# Reading a nanobody interface on a DUF6972 domain

On one strand of this target sits a tyrosine whose aromatic ring gives a binder something broad to press against, with a histidine beside it and acidic residues not far away. The target is a DUF6972 domain-containing protein from Cyanophyceae, and the binder is a nanobody. Everything said here about structure and binding is computed; none of it has been measured.

Target sequence: MQRLLQREGFVHVFNDEATMLRVAQAIIENGEFTGIIRNNERYGLYFASAIGYRIDINGSQIPLHYGEIKVTGDKYHVIPRTRPSQ

Starting nanobody: QVQLQESGGGLVQPGGSLRLSCAASGRIDGPFIMSWFRQAPGKEREFVATARVSNGRTFYADSVQGRFTVSRDNAKNTVYLQMNSLKPEDTAVYYCAILPLRGGGRSNRYWGQGTQVTVSS

This is the structural model for those sequences.
Amino acid sequence: MQRLLQREGFVHVFNDEATMLRVAQAIIENGEFTGIIRNNERYGLYFASAIGYRIDINGSQIPLHYGEIKVTGDKYHVIPRTRPSQ
Amino acid sequence: QVQLQESGGGLVQPGGSLRLSCAASGRIDGPFIMSWFRQAPGKEREFVATARVSNGRTFYADSVQGRFTVSRDNAKNTVYLQMNSLKPEDTAVYYCAILPLRGGGRSNRYWGQGTQVTVSS
């Protein structure tokens, strides 16, 4: 987290691990495919309630309402975002 | 452990059709993504379609959209790829793959053995 703050100026975090798992399940059940780059699939879904927060170096927080599964190679990440990644 | 078995490949003429099957056996705890990929000789493996991402929803690569259809039989834990209007560029080994969504992003995708599809005159 601290390294990402120093490099990016912010981090995206889920509310907790349970939320991350529920978001992943919801994307599987109801999500939309949003693209492929070099065989890396992306799937996502908007949520009515905040699933996480973007936290900047000053501690300011922005609620995140978009969950995304991003597959890189044979691994995946579940990422809270404001909108689908490009 | 999950085991995947593809079948249904073969030789067809351009414009023909084939139906591939992928049977999954073993235990899968939690959510997962099941997909079709293909690999042509000398090329990288590429995504074809996603089979079990959402309640019957499927997603396709642009190159196969409108020609390929994924369906599933939940009772048999089997996924099908119906390939219509086949073209020579569809020639490849077709792989079924499953990605368990457990372990906080540290799961690995499992692959079947592949089934050869050849589209030639």

Residues are numbered sequentially along each chain, so the nanobody numbers follow no antibody scheme. The tyrosine is the target's Tyr76. Each mutant is compared with the parent, the best design so far, which at first is the starting nanobody.

## CDR3 against Val71 and Tyr76

Q: Which better describes the L99H, R106T mutant, with both mutations in CDR3: a stronger binder than the parent, or a weaker one?

A: A weaker one, by prediction, so the parent stays. In the parent, the binder's Leu99 packs against the target's Val71 and Tyr76, while Arg106 only grazes Tyr76. The mutant gives no reliable pose. Histidine is more polar than leucine and may suit this greasy contact less well, but the two mutations were made together and their effects can't be separated.

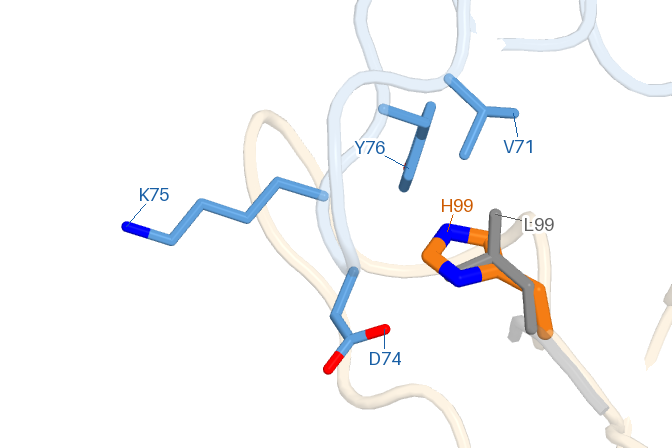
L99H, with the old side chain in gray, the new one in orange and the target's Val71, Asp74, Lys75 and Tyr76 in blue, the mutant laid onto the earlier design's pose. In every panel, a dashed line is a polar contact in that particular model; some don't hold up in repeat predictions, and the text doesn't count them.

Q: Could you be kind and say whether, after S54G in CDR2 and L99F in CDR3, the binder attaches to the target better than before?

A: No, it is predicted to attach less well, and the parent is kept. Ser54 packs on the target's Glu29, a contact that glycine, lacking a side chain, can't reproduce. Phenylalanine keeps position 99 hydrophobic but is bulkier than leucine. Either change could be responsible, and the mutant's pose is too uncertain to say which.

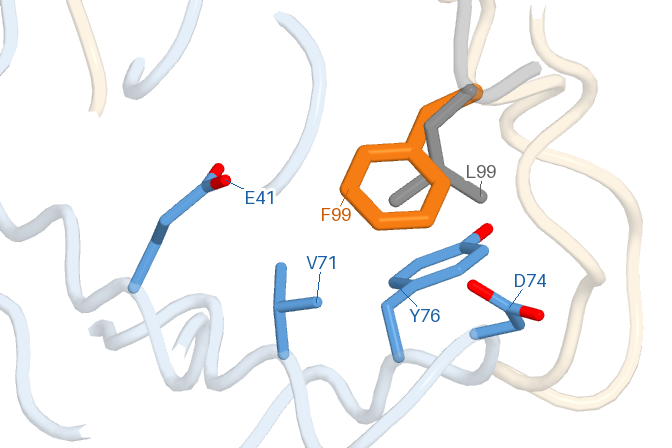
L99F, shown with the target's Glu41, Val71, Asp74 and Tyr76.

## CDR1 and CDR2 at the helix end

Q: True or false: the P31Q mutant, changed in CDR1, binds the target less tightly than the parent does.

A: False; binding is predicted to be roughly equal, and the parent is unchanged. Pro31 rests against the target's Gln25. Glutamine's contacts can't be modelled with confidence, but the result suggests that this spot tolerates a polar side chain in place of proline.

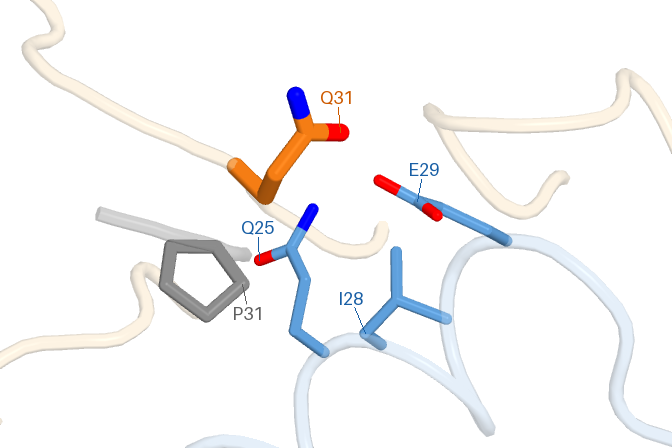
P31Q, shown with the target's Gln25, Ile28 and Glu29, the mutant laid onto the earlier design's pose.

Q: Which better describes the S54Y, R57Y mutant, with both mutations in CDR2: a stronger binder than the parent, or a weaker one?

A: A weaker one, according to the model, so the parent remains. Ser54 packs on the target's Glu29. Arg57 forms a salt bridge with Glu32, and its side chain hydrogen-bonds to the backbone of Asn30. Tyrosine has no positive charge with which to replace that salt bridge, which may be part of the loss. The bulk added at position 54 could matter too, and no dependable pose settles the question.

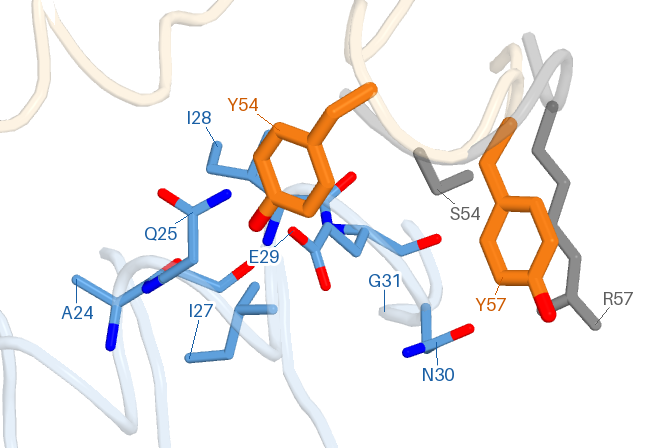
S54Y and R57Y, shown with the target's Ala24, Gln25, Ile27, Ile28, Glu29, Asn30 and Gly31, the mutant laid onto the earlier design's pose.

## CDR3 beside Asp74, Lys75 and Tyr76

Q: Could you be kind and say whether after N108I, in CDR3, the binder attaches to the target better than before?

A: No, about as before, by prediction; the parent stays. Asn108 has only marginal contact with the target's Asp74 and Lys75, so there is probably little to lose by replacing it. Where the isoleucine settles is unclear.

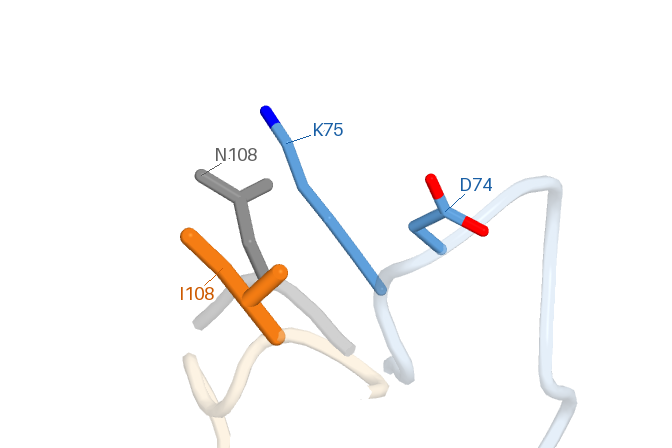
N108I, shown with the target's Asp74 and Lys75.

Q: True or false: the S107G mutant, changed in CDR3, binds the target less tightly than the parent does.

A: False; it is predicted to bind far more tightly, and it becomes the new parent. Ser107 packs on the target's Tyr76, whereas Gly107 makes a backbone-to-backbone hydrogen bond with it. Elsewhere, Pro31 now also touches Glu29, Thr50 packs on Phe33 and the Ser54 side chain hydrogen-bonds to the backbone of Glu29, while Leu101 lets go of Tyr76. Perhaps the smaller residue lets the two chains come closer here.

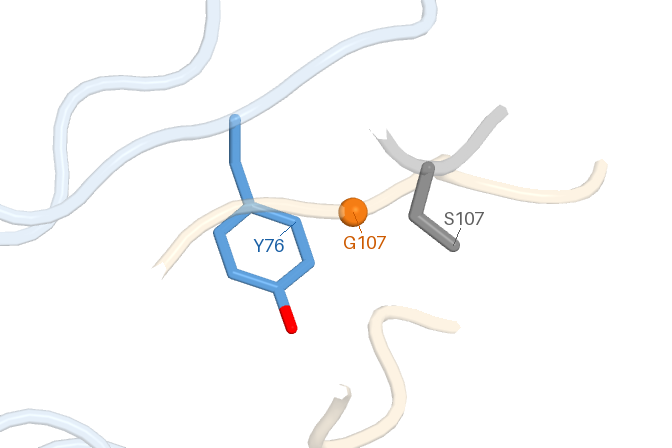
S107G, shown with the target's Tyr76.

## From Tyr43 across to Val78

Q: Which better describes the T50Y mutant, changed in CDR2: a stronger binder than the parent, or a weaker one?

A: A much weaker one, by prediction, and the parent is retained. Thr50 is a compact residue packed on the target's Phe33. Tyrosine is far larger, and the likeliest reading is that there is no room for it, though the mutant has no trustworthy pose to confirm this.

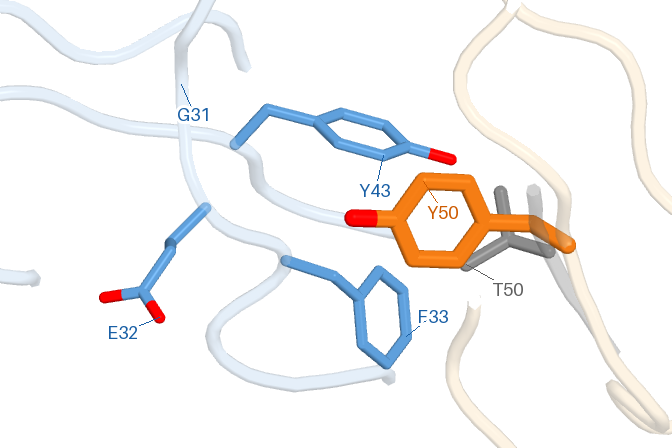
T50Y, shown with the target's Gly31, Glu32, Phe33 and Tyr43.

Q: Could you be kind and say whether after S35K, in CDR1, the binder attaches to the target better than before?

A: No, it is expected to attach far less well, so the parent stands. Ser35 hydrogen-bonds to the target's Tyr43. Lysine is longer and charged, and probably sits poorly where a small polar residue fitted. Its new position can't be modelled reliably.

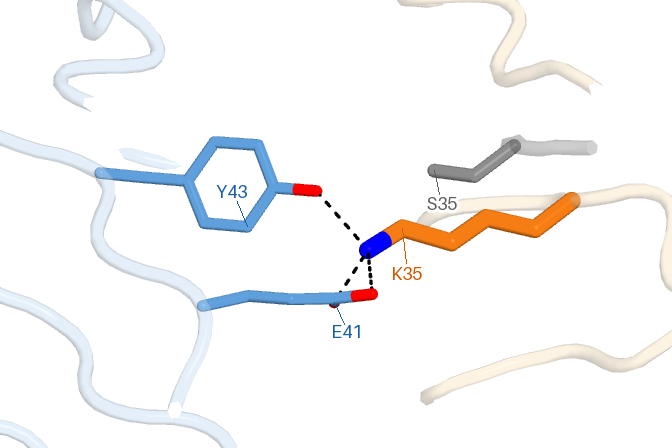
S35K, shown with the target's Glu41 and Tyr43.

Q: True or false: the G105I, R106Y mutant, with both mutations in CDR3, binds the target less tightly than the parent does.

A: True, it is predicted to bind less tightly, and the parent is kept. Ile105 keeps the backbone-to-backbone hydrogen bond that Gly105 makes with the target's Val78, and adds packing on Met20. But where Arg106 packs on His77, Tyr106 makes only slight contact with Tyr76 and His77, and Leu99 loses Ile28. The new contact may not repay those losses; which mutation costs more is unknown.

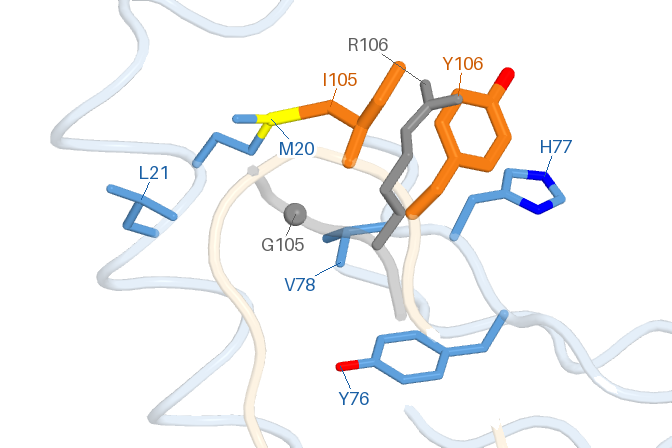
G105I and R106Y, shown with the target's Met20, Leu21, Tyr76, His77 and Val78.

Q: Which better describes the mutant with R52T in CDR2 and G107K in CDR3: a stronger binder than the parent, or a weaker one?

A: A much weaker one in the prediction, leaving the parent in place. The Arg52 side chain packs on the target's Gly31 and hydrogen-bonds to its backbone, and threonine is too short to reach as far. Gly107 holds the backbone bond to Tyr76, where lysine brings bulk and charge. Either change might do the damage, and the pose is unresolved.

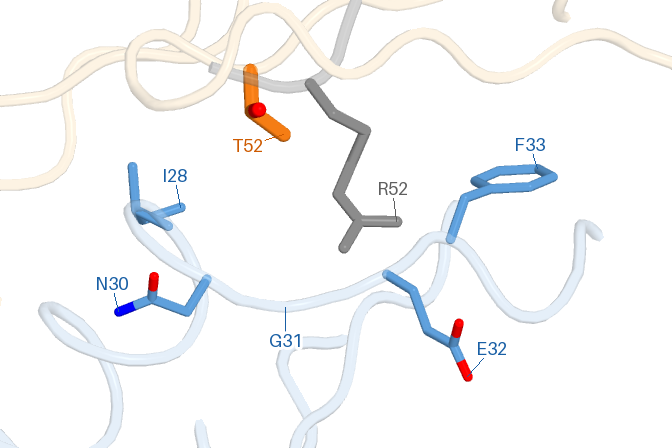
R52T, shown with the target's Ile28, Asn30, Gly31, Glu32 and Phe33.

## Around Glu41, Asp74 and Leu21

Q: Could you be kind and say whether after R109I, in CDR3, the binder attaches to the target better than before?

A: No, it is predicted to attach far less well, and the parent stays. Arg109 forms a salt bridge with the target's Glu41, packs on Val71 and Asp74, and hydrogen-bonds through its side chain to the backbone of Gly73. Its own backbone also bonds with that of Asp74. Isoleucine has no charge to offer Glu41, a likely reason for the drop.

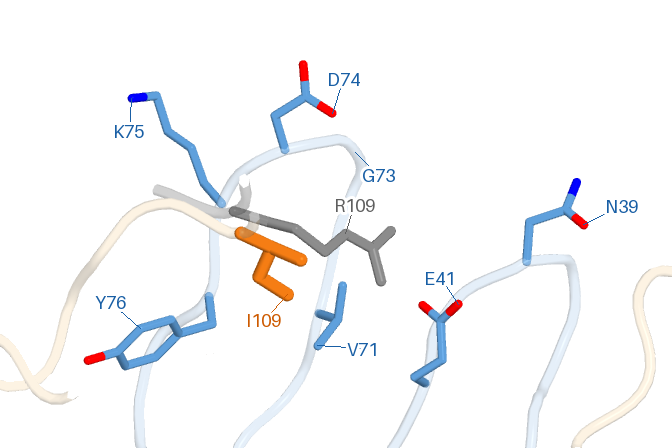
R109I, shown with the target's Asn39, Glu41, Val71, Gly73, Asp74, Lys75 and Tyr76.

Q: True or false: the G103N mutant, changed in CDR3, binds the target less tightly than the parent does.

A: False; binding is predicted to be roughly equal, so the parent doesn't change. Both glycine and asparagine merely brush the target's Leu21. Arg109 picks up a side-chain hydrogen bond to the backbone of Asn39, but that brings no visible benefit.

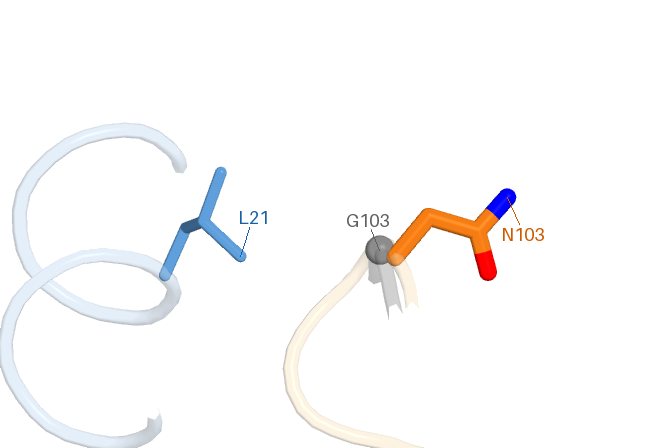
G103N, shown with the target's Leu21.

Q: Which better describes the R109S mutant, changed in CDR3: a stronger binder than the parent, or a weaker one?

A: A much weaker one, by prediction, and the parent remains. The contacts at stake are those already described for Arg109. Serine is polar, unlike isoleucine, yet it fares badly too. What both replacements lack is arginine's positive charge and length, so these are probably what the site needs.

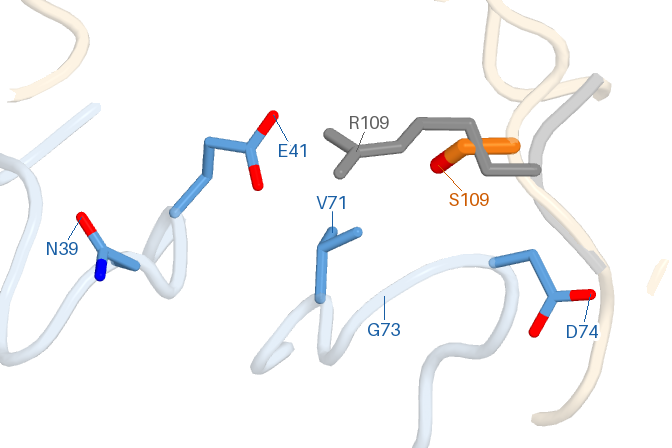
R109S, shown with the target's Asn39, Glu41, Val71, Gly73 and Asp74.

## CDR2 and CDR1 near Glu29 and Gly31

Q: Could you be kind and say whether, after V53K and N55K in CDR2, the binder attaches to the target better than before?

A: Yes, it is predicted to attach better, and this double mutant becomes the parent. The contacts don't explain why: neither position holds a lasting contact with the target before or after. Arg57 gains packing on Asn30, while Ser54 loses its bond to the backbone of Glu29. Two added positive charges near the acidic Glu29 and Glu32 may help at a distance, but how the benefit divides between them is unknown.

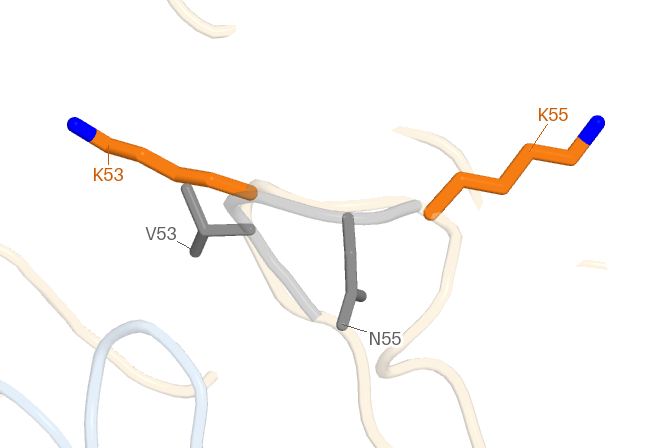
V53K and N55K, with the old binder laid onto the new pose and no target residue close enough to be drawn.

Q: True or false: the I33R mutant, changed in CDR1, binds the target less tightly than the parent does.

A: False; it is predicted to bind more tightly, and it is the new parent. Arg33 keeps the packing of Ile33 on the target's Ile28 and Tyr43, and its side chain adds hydrogen bonds to the backbone of Ile27, Ile28 and Gly31. Ser35 and Thr50 both engage Tyr43 again, and Arg52 switches its backbone partner from Gly31 to Asn30. Arg57 loses its contacts with Asn30. The new polar bonds, won without giving up the packing, probably outweigh that.

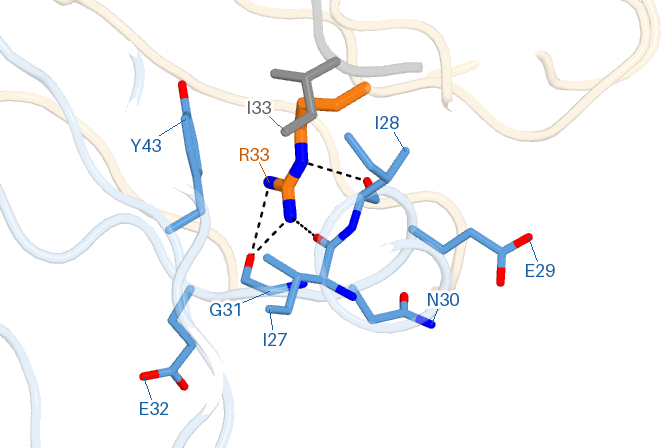
I33R, shown with the target's Ile27, Ile28, Glu29, Asn30, Gly31, Glu32 and Tyr43.

## CDR3 along Tyr76 and His77

Q: Which better describes the R106K mutant, changed in CDR3: a stronger binder than the parent, or a weaker one?

A: Neither; it is predicted to bind equivalently, and the parent stays. Lysine packs on the target's His77 just as arginine does, and is also long and positively charged, which fits the even result. Arg109 again gains a bond to the backbone of Asn39, again with no apparent gain in binding.

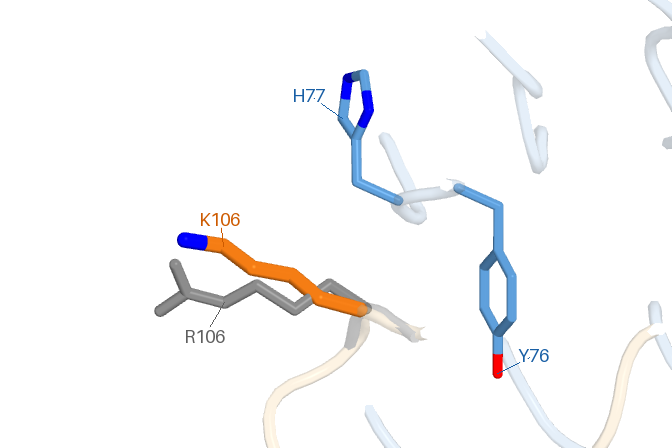
R106K, shown with the target's Tyr76 and His77.

Q: Could you be kind and say whether after G107V, in CDR3, the binder attaches to the target better than before?

A: No, it is predicted to attach less well, so the parent is kept. Val107 packs on the target's Asp74, Lys75 and Tyr76, but its backbone bond moves from Tyr76 to Asp74 and the whole pose shifts. Leu101 gains Ile28 and Tyr76, and Lys53 gains a backbone bond to Asn30. In exchange, Ser35 and Thr50 lose Tyr43, and Phe59 loses Phe33. The side chain's bulk is probably what displaces the loop.

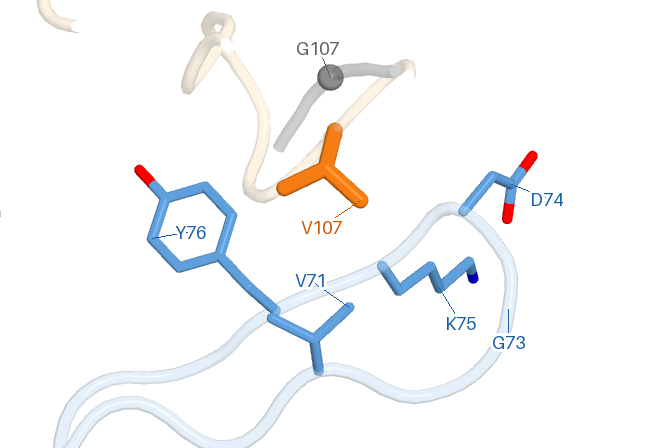
G107V, shown with the target's Val71, Gly73, Asp74, Lys75 and Tyr76, the old binder laid onto the new pose.

## The final design and what this target wants

The best design is therefore the I33R mutant, which also carries S107G, V53K and N55K. It is predicted to bind far better than the starting nanobody, and its modelled interface is confident.

Final nanobody: QVQLQESGGGLVQPGGSLRLSCAASGRIDGPFRMSWFRQAPGKEREFVATARKSKGRTFYADSVQGRFTVSRDNAKNTVYLQMNSLKPEDTAVYYCAILPLRGGGRGNRYWGQGTQVTVSS

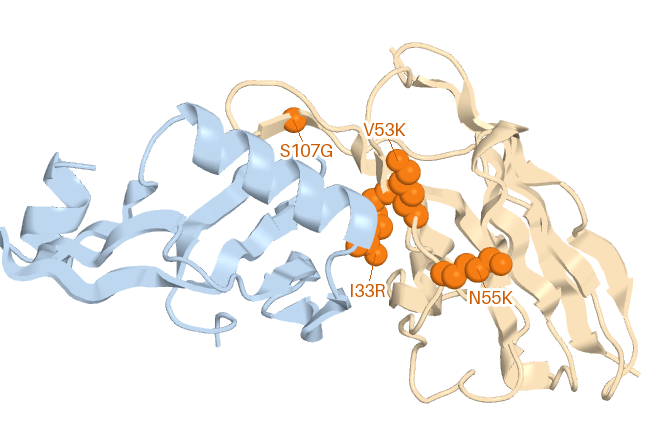
The whole final complex, with the target in pale blue, the binder in pale orange and the side chains that differ from the start as orange spheres.

The predictions favor a long, positively charged side chain at position 109, facing the target's Glu41 and Asp74; neither a greasy nor a small polar replacement holds up. At 107 they favor glycine, whose backbone pairs with Tyr76. Serine and valine both do worse there, and lysine also fails, though alongside R52T.

Near Tyr43, they favor small polar residues at 35 and 50, and a large or long side chain should be avoided at either. Position 33 rewards an arginine that can both pack on Ile28 and Tyr43 and bond to nearby backbone.

Positive charge in CDR2 looks useful close to Glu29 and Glu32. The final model shows Lys53 in a salt bridge with Glu29 and Arg57 in one with Glu32, but the lysines were only tried as a pair, and R57Y only with S54Y. Leucine at 99, against Val71 and Tyr76, is worth keeping, with the caution that both replacements came with a second mutation. At 106, arginine and lysine serve equally well.

Positions 31, 103 and 108 tolerate the single changes tried, so they offer freedom rather than grip. Extra contacts alone are a poor guide: some mutants gain them and are still predicted to bind no better, or worse.